# Reading a minibinder's interface with a PAS domain protein

The starting design is a 63-residue helical minibinder set against a PAS domain-containing protein from Rhodospirillales. Every structure and every effect on binding here is computed, not measured.

Target: MFDVKQSASAFRDTIKSQPLARLYDYWVSKSRGGRLPSRAQIDPLDVPELLPIIFLVDVAWSRGEPDFRFRLVGSKITEIVGSDPTGRNFSSFYDDANLAPMTELYSRVARHGEPFVNNSSAPFSDKDFVKLARLLLPLSEDGEQVDMILGALVFENV

Starting design: MKEELIKKLIEKIEEMIDDASPEVREAYEAYKKNGGNGDDIFYDENGPKLFKFLNIVYSSMQE

Co-folded model of the target and the binder:
Amino acid sequence: MFDVKQSASAFRDTIKSQPLARLYDYWVSKSRGGRLPSRAQIDPLDVPELLPIIFLVDVAWSRGEPDFRFRLVGSKITEIVGSDPTGRNFSSFYDDANLAPMTELYSRVARHGEPFVNNSSAPFSDKDFVKLARLLLPLSEDGEQVDMILGALVFENV
Amino acid sequence: MKEELIKKLIEKIEEMIDDASPEVREAYEAYKKNGGNGDDIFYDENGPKLFKFLNIVYSSMQE
């Protein structure tokens, strides 16, 4: 059982980026009865200004372990990353240094069904000086198991 | 302001959709028929193509 309410007010105050806050508020607005929103309740055209920074990750569960695959990746993300990760699982996309930390991060979101935000550097590339804010929002079709993660990245010029 | 952006985006989509691939046009028509259900954009086979098209449309508005 996922508790959107526990995350709502205190978590919201930690979001400093306006585009991320907009996406978070949208995601909360689609929750019913404190349950995680389903994928069908989320429509990118409801937040069209966010299209370039949104991405979507499939979560596939096997023997209680999640596996992650990029499904949709916004054009600003592919521009900064320098490639399009769409369709690739994490093990084929991330280098050895980043695979474990990213898998751990997304696994916590998937297991706990709680949103996540940070404002750290982007460790998935050699661009140590590019600052980003990352928001990860769990989705669940049945309200029990996270089956997708809706995310957004905001990049700062440094 | 957000509703004006959505309206402008929809108008631009309608202007550009005839030049899109048949798969993108089909996905957009299905999306419209379903009342904006995210399944057509996120999960259907042609959803990723529609999403990329939407990004192209949005970029063209920033000219």

The binder's first two helices meet the target around Asp43, Leu45 and Pro48. Its third reaches the target's Arg39, Pro44 and Arg71, while its fourth covers Leu51 and the stretch from Leu72 to Ser75.

Each candidate is built from, and compared with, the best design so far. Replaced residues are always the binder's, and the partners they touch are the target's.

## Isoleucine in place of Phe42

Q: Phe42, in helix 3, touches target Ile42, Pro44, Leu56 and Leu72, and makes a backbone hydrogen bond to Arg71. What does isoleucine do here?

A: Predicted binding is about the same, so phenylalanine stays. Isoleucine gives up Leu72 and the hydrogen bond but reaches Met148, perhaps an even trade.

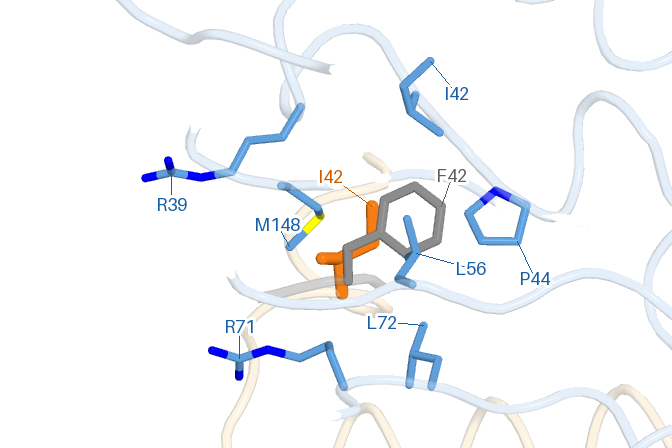
Isoleucine in place of Phe42 near target Pro44, Leu56 and Met148, with the old side chain gray, the new one orange and the target's residues blue. Here and below, any dashes link polar atoms that lie close in one sampled model; the text goes by what most predictions agree on, which may be fewer bonds.

## Phenylalanine in place of Leu9, methionine in place of Tyr43

Q: Leu9, in helix 1, rests on target Leu45 and Pro48, and Tyr43, in helix 3, on Arg39, Arg71 and Met148. How do phenylalanine at 9 and methionine at 43 fare?

A: The pair is predicted to strengthen binding, and both are carried forward. Methionine keeps tyrosine's partners, while phenylalanine adds Leu51. Fuller hydrophobic cover may help, though neither replacement is tested alone.

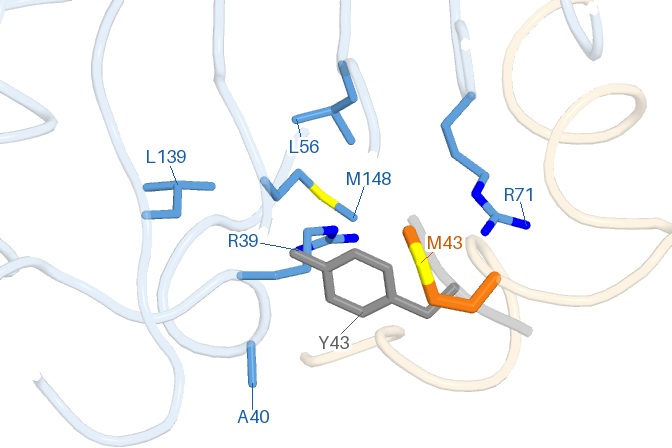
Methionine in place of Tyr43, with target Arg39, Arg71 and Met148.

## Methionine in place of Phe51, glutamine in place of Tyr58

Q: In helix 4, Phe51 contacts target Leu51, Ile54, Leu72, Val73 and Gly74, and Tyr58 covers Pro48, Glu49 and Pro52. What if they become methionine and glutamine, respectively?

A: This candidate is predicted to weaken binding greatly. Methionine retains only Leu51 and Leu72, and glutamine only Pro52. The broad rings probably cover surface that slimmer chains cannot.

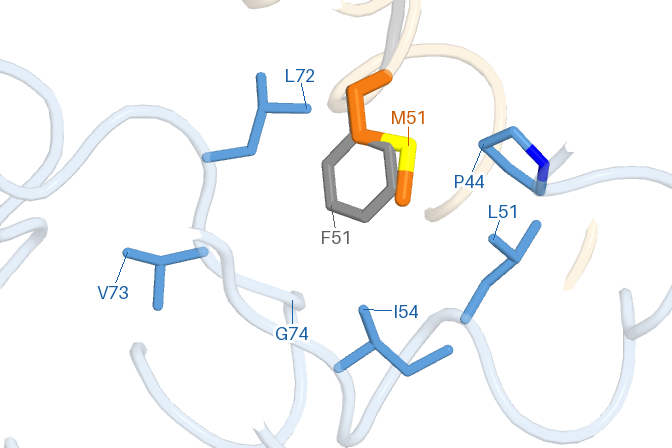
Methionine in place of Phe51, with target Leu51, Ile54 and Leu72.

## Tyrosine in place of Asp39, leucine in place of Asn55

Q: Asp39 now just grazes target Arg39 and Ala40. Asn55, in helix 4, touches Leu51 and hydrogen-bonds to Ser75, including its backbone. What follows from tyrosine at 39 and leucine at 55?

A: Weaker binding is predicted. Tyrosine only brushes Ala40, and leucine lies against Leu51, Gly74 and Ser75 without the hydrogen bonds. Losing those bonds may contribute.

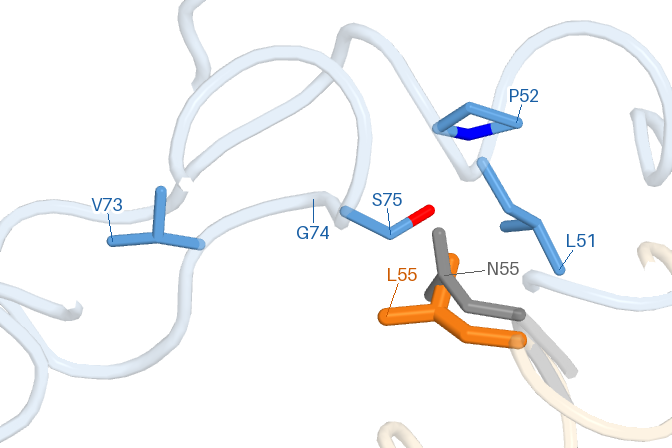
Leucine in place of Asn55, with target Leu51, Gly74 and Ser75.

## Proline in place of Gly38

Q: Gly38, in helix 3, makes only glancing contact with target Arg39. How does a rigid proline compare?

A: Predicted binding hardly moves, and glycine stays. Proline meets target Ala40, Ile42 and Asp43, so added contact need not mean added strength.

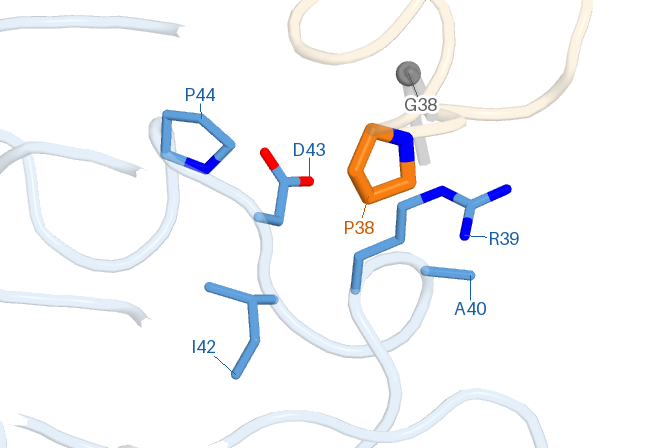
Proline in place of Gly38, with target Ala40, Ile42 and Asp43.

## Aspartate in place of Asn55

Q: Asn55 touches target Leu51 and hydrogen-bonds to Ser75. What about aspartate, similar in shape but negatively charged?

A: This single replacement is predicted to weaken binding sharply. The bonds to Ser75 survive, but the Leu51 contact goes. Sheltering a charge from water is probably costly here. Together with the leucine result, this suggests a site that prefers a polar, neutral group.

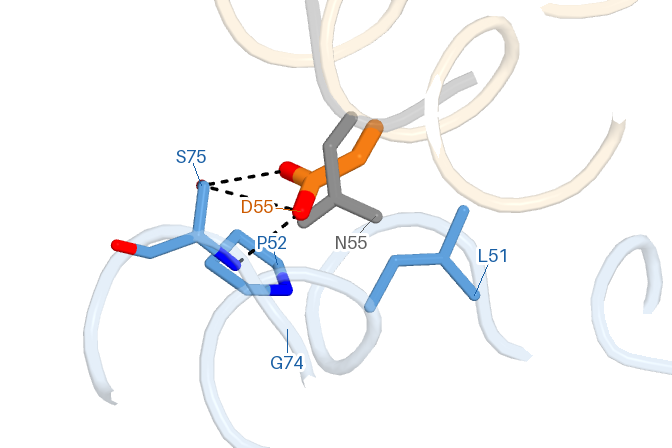
Aspartate in place of Asn55, with target Leu51 and Ser75.

## Tyrosine in place of Phe51, isoleucine in place of Leu54

Q: Phe51 sits among target Leu51, Ile54 and Leu72 to Gly74, while nearby Leu54 touches Leu45. What comes of tyrosine at 51 and isoleucine at 54?

A: Binding is predicted to weaken considerably. Tyrosine hydrogen-bonds to the backbone of Leu51 but loses Ile54, Val73 and Gly74, and isoleucine swaps Leu45 for Leu51. The hydroxyl may push the ring out of a snug fit, although either replacement could be responsible.

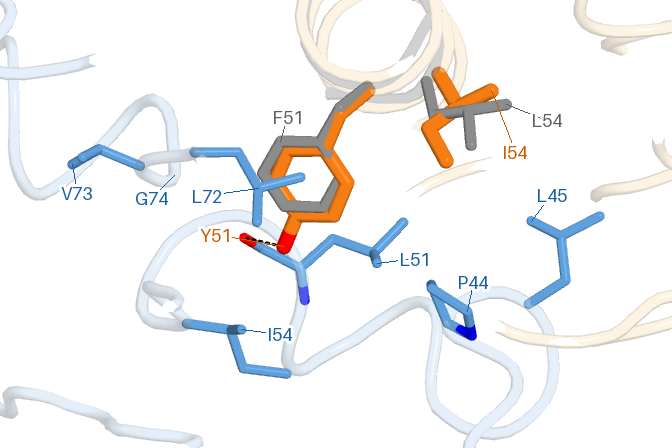
Tyrosine in place of Phe51 and isoleucine in place of Leu54, with target Leu45, Leu51 and Leu72.

## Methionine in place of Phe51, phenylalanine in place of Tyr58

Q: Phe51 lies between target Leu51 and the Leu72 strand, and Tyr58 on Pro48, Glu49 and Pro52. What happens with methionine at 51 and phenylalanine at 58?

A: The prediction is much weaker binding. Methionine misses Val73 and Gly74, and phenylalanine loses Pro52. Both candidates with Met51 fare badly, which casts suspicion on it without isolating it.

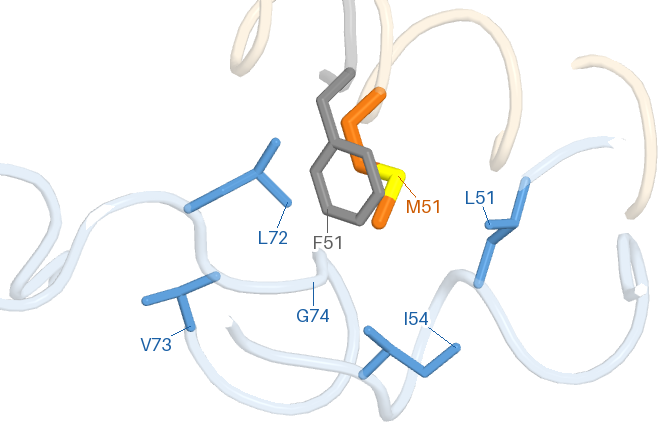
Methionine in place of Phe51, with target Ile54, Val73 and Gly74.

## Valine in place of Ile6

Q: Ile6, in helix 1, leans on target Asp46 and Pro48. What does the shorter valine do?

A: Predicted binding is essentially unchanged, so isoleucine remains. Valine reaches both partners, suggesting that the extra carbon matters little.

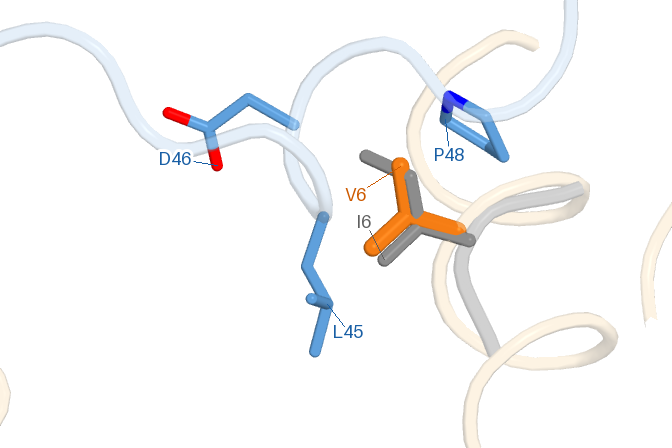
Valine in place of Ile6, with target Asp46 and Pro48.

## Glutamate in place of Lys2, phenylalanine in place of Leu54

Q: Lys2 forms a salt bridge with target Glu49 but sits near the positive Arg22, and Leu54 touches Leu45. How do glutamate at 2 and phenylalanine at 54 fare?

A: Together they are predicted to weaken binding. Glutamate finds no lasting partner, and phenylalanine still touches only Leu45. The lost bridge or the added bulk could be the cause.

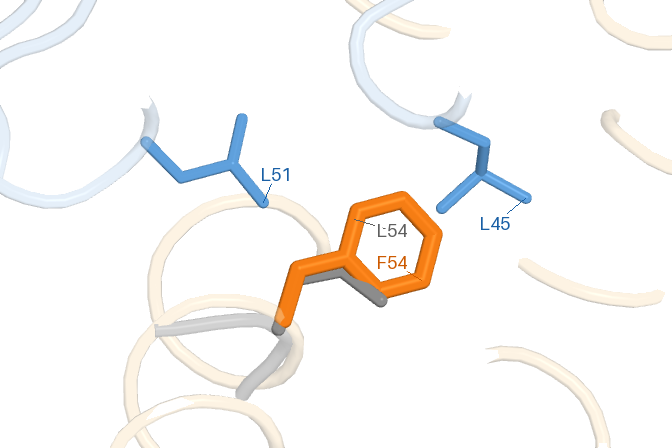
Phenylalanine in place of Leu54, with target Leu45 and Leu51.

## Histidine in place of Phe9, valine in place of Phe51

Q: Phe9 covers target Leu45, Pro48 and Leu51, and Phe51 spans Leu51, Ile54 and Leu72 to Gly74. What if they become histidine and valine, respectively?

A: Binding is predicted to weaken severely, and the binder cannot be placed reliably enough to read its contacts. A more polar ring and a much smaller side chain plausibly undermine two hydrophobic anchors at once.

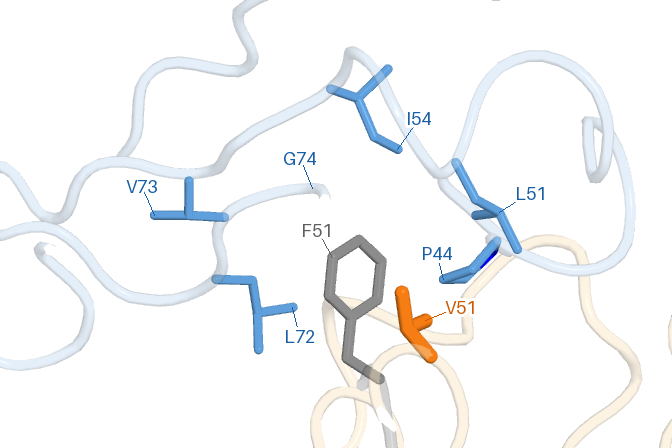
Valine in place of Phe51, overlaid on the earlier design's pose, with target Leu51, Ile54 and Leu72.

## Isoleucine in place of Phe42, alongside Phe9 and Met43

Q: In the best design so far, Phe42 touches target Arg39, Pro44 and Leu72. What does isoleucine do in this setting?

A: Here it is predicted to strengthen binding, and it is kept. It leaves Leu72 but gains target Ile42, Leu56, Met148 and a backbone hydrogen bond to Arg71. The same replacement was neutral earlier, so its value seems to depend on the surrounding residues.

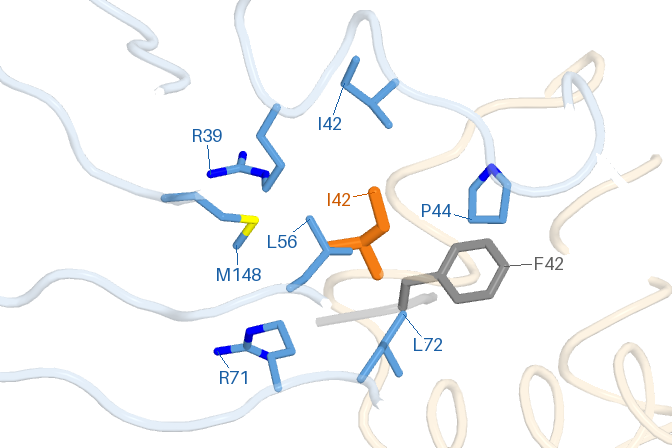
Isoleucine in place of Phe42, with target Leu56, Arg71 and Met148.

## Valine in place of Ile41, threonine in place of Lys52

Q: Ile41, in helix 3, touches target Pro44, and Lys52, in helix 4, forms a salt bridge with Asp84. What follows from valine at 41 and threonine at 52?

A: A large weakening of binding is predicted. Valine still meets Pro44, but threonine has no stable partner. The missing bridge may matter, as may putting two β-branched residues of low helix propensity into helices.

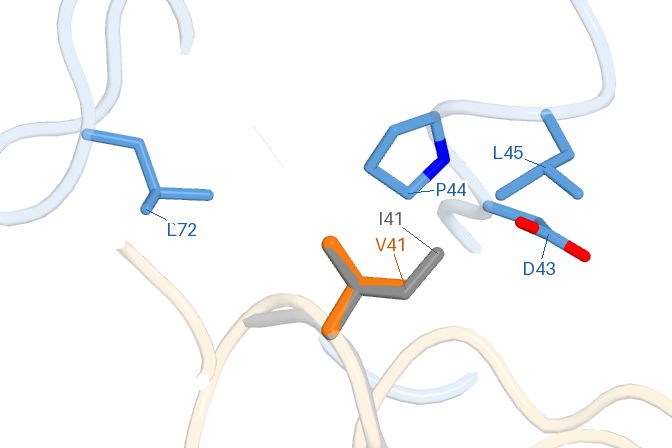
Valine in place of Ile41, with target Pro44 and Leu45.

## Lysine in place of Tyr31, methionine in place of Asp39

Q: Tyr31, in helix 2, hydrogen-bonds to target Asp43 and touches Leu45, while Asp39 now forms a salt bridge with Arg39. How do lysine at 31 and methionine at 39 compare?

A: They are predicted to weaken binding substantially. Lysine pairs with Asp43, and methionine trades the salt bridge for backbone hydrogen bonds and contacts with target Arg39, Ile42, Pro44 and Leu56. The binder's Ile41 and Ile42 lose contacts, so methionine may be displacing its neighbours.

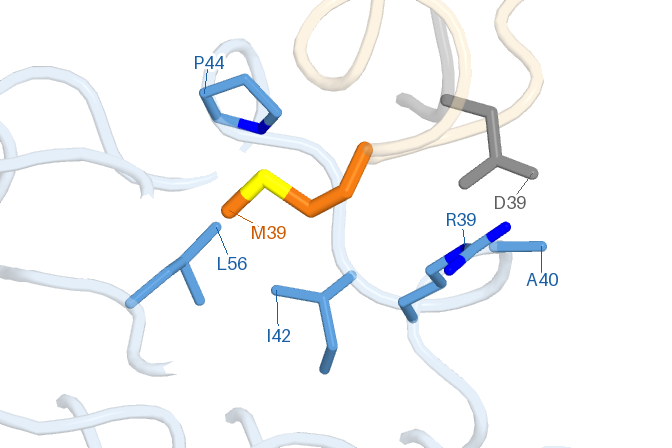
Methionine in place of Asp39, with target Arg39, Pro44 and Leu56.

## Phenylalanine in place of Lys2, isoleucine in place of Leu5

Q: Lys2 now just sits near the like-charged target Arg22, and Leu5 rests on Pro48 and Glu49. What about phenylalanine at 2 and isoleucine at 5?

A: Predicted binding stays level, and neither is adopted. Phenylalanine lies against Arg22, while isoleucine scarcely reaches leucine's partners. A gain and a loss may cancel.

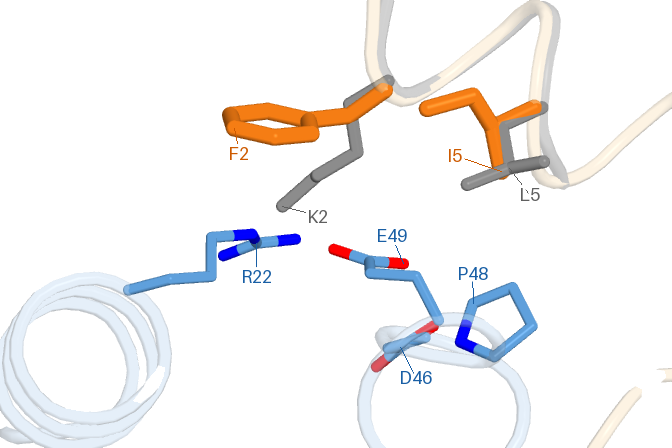
Phenylalanine in place of Lys2 and isoleucine in place of Leu5, with target Arg22, Pro48 and Glu49.

## Proline in place of Gly38, glutamate in place of Ile56

Q: Gly38 now skims target Ile42, Asp43 and Pro44, and Ile56, in helix 4, has no consistent target contact. What do proline at 38 and glutamate at 56 bring?

A: This pair is predicted to strengthen binding, and both are kept. Proline settles against target Ala40, Ile42 and Asp43, while glutamate has no regular partner. Proline alone was neutral in an earlier design, so the contacts do not settle which replacement helps.

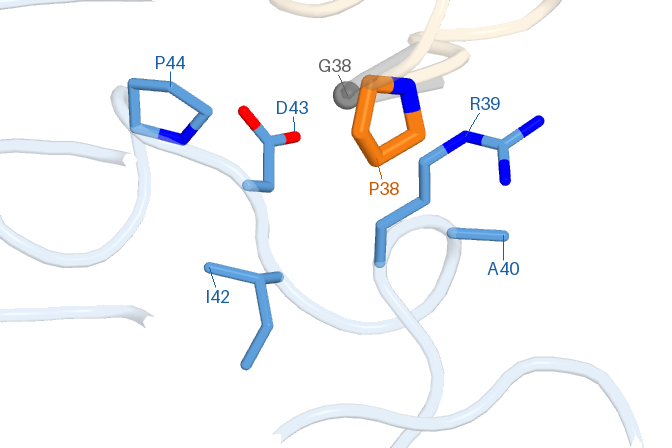
Proline in place of Gly38, with target Ala40, Ile42 and Asp43.

## What this target wants from a binder

The best design overall carries Phe9, Pro38, Ile42, Met43 and Glu56. It is predicted to bind far more strongly than the start, with a confidently modelled interface.

Final design: MKEELIKKFIEKIEEMIDDASPEVREAYEAYKKNGGNPDDIIMDENGPKLFKFLNEVYSSMQE

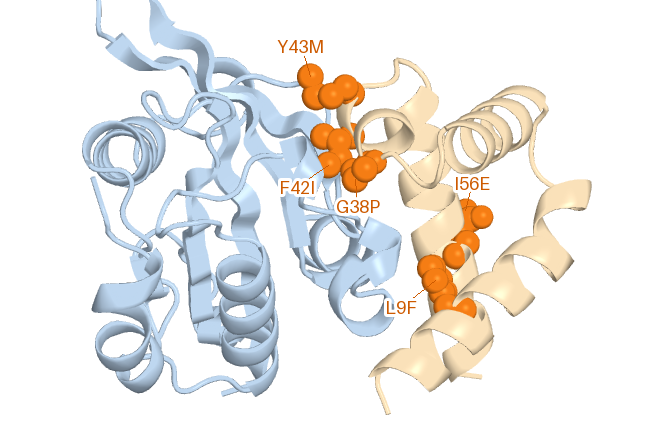
The whole final complex, with the target pale blue, the binder pale orange and the side chains that differ from the start as orange spheres.

The predictions favor hydrophobic cover of the target's helix-and-strand surface. Binder Phe51 spans target Leu51, Ile54 and Leu72 to Gly74, while binder Phe9 and Leu54 cover target Leu45, and binder Tyr58 covers target Pro48 and Pro52. In helix 3, they favor a branched aliphatic residue at 42 against target Leu56 and Met148, with Pro38 and Met43 nearby, though those two arrived in pairs.

Among polar contacts, the clearest predicted preference is neutral Asn55 facing target Ser75. Binder Tyr31, Asp39 and Lys52 also look worth keeping, on evidence from paired replacements only. Binder position 6 tolerates a smaller side chain.

The predictions argue against a negative charge at binder position 55 and against replacing Phe51, since every candidate that does so is predicted to bind far more weakly.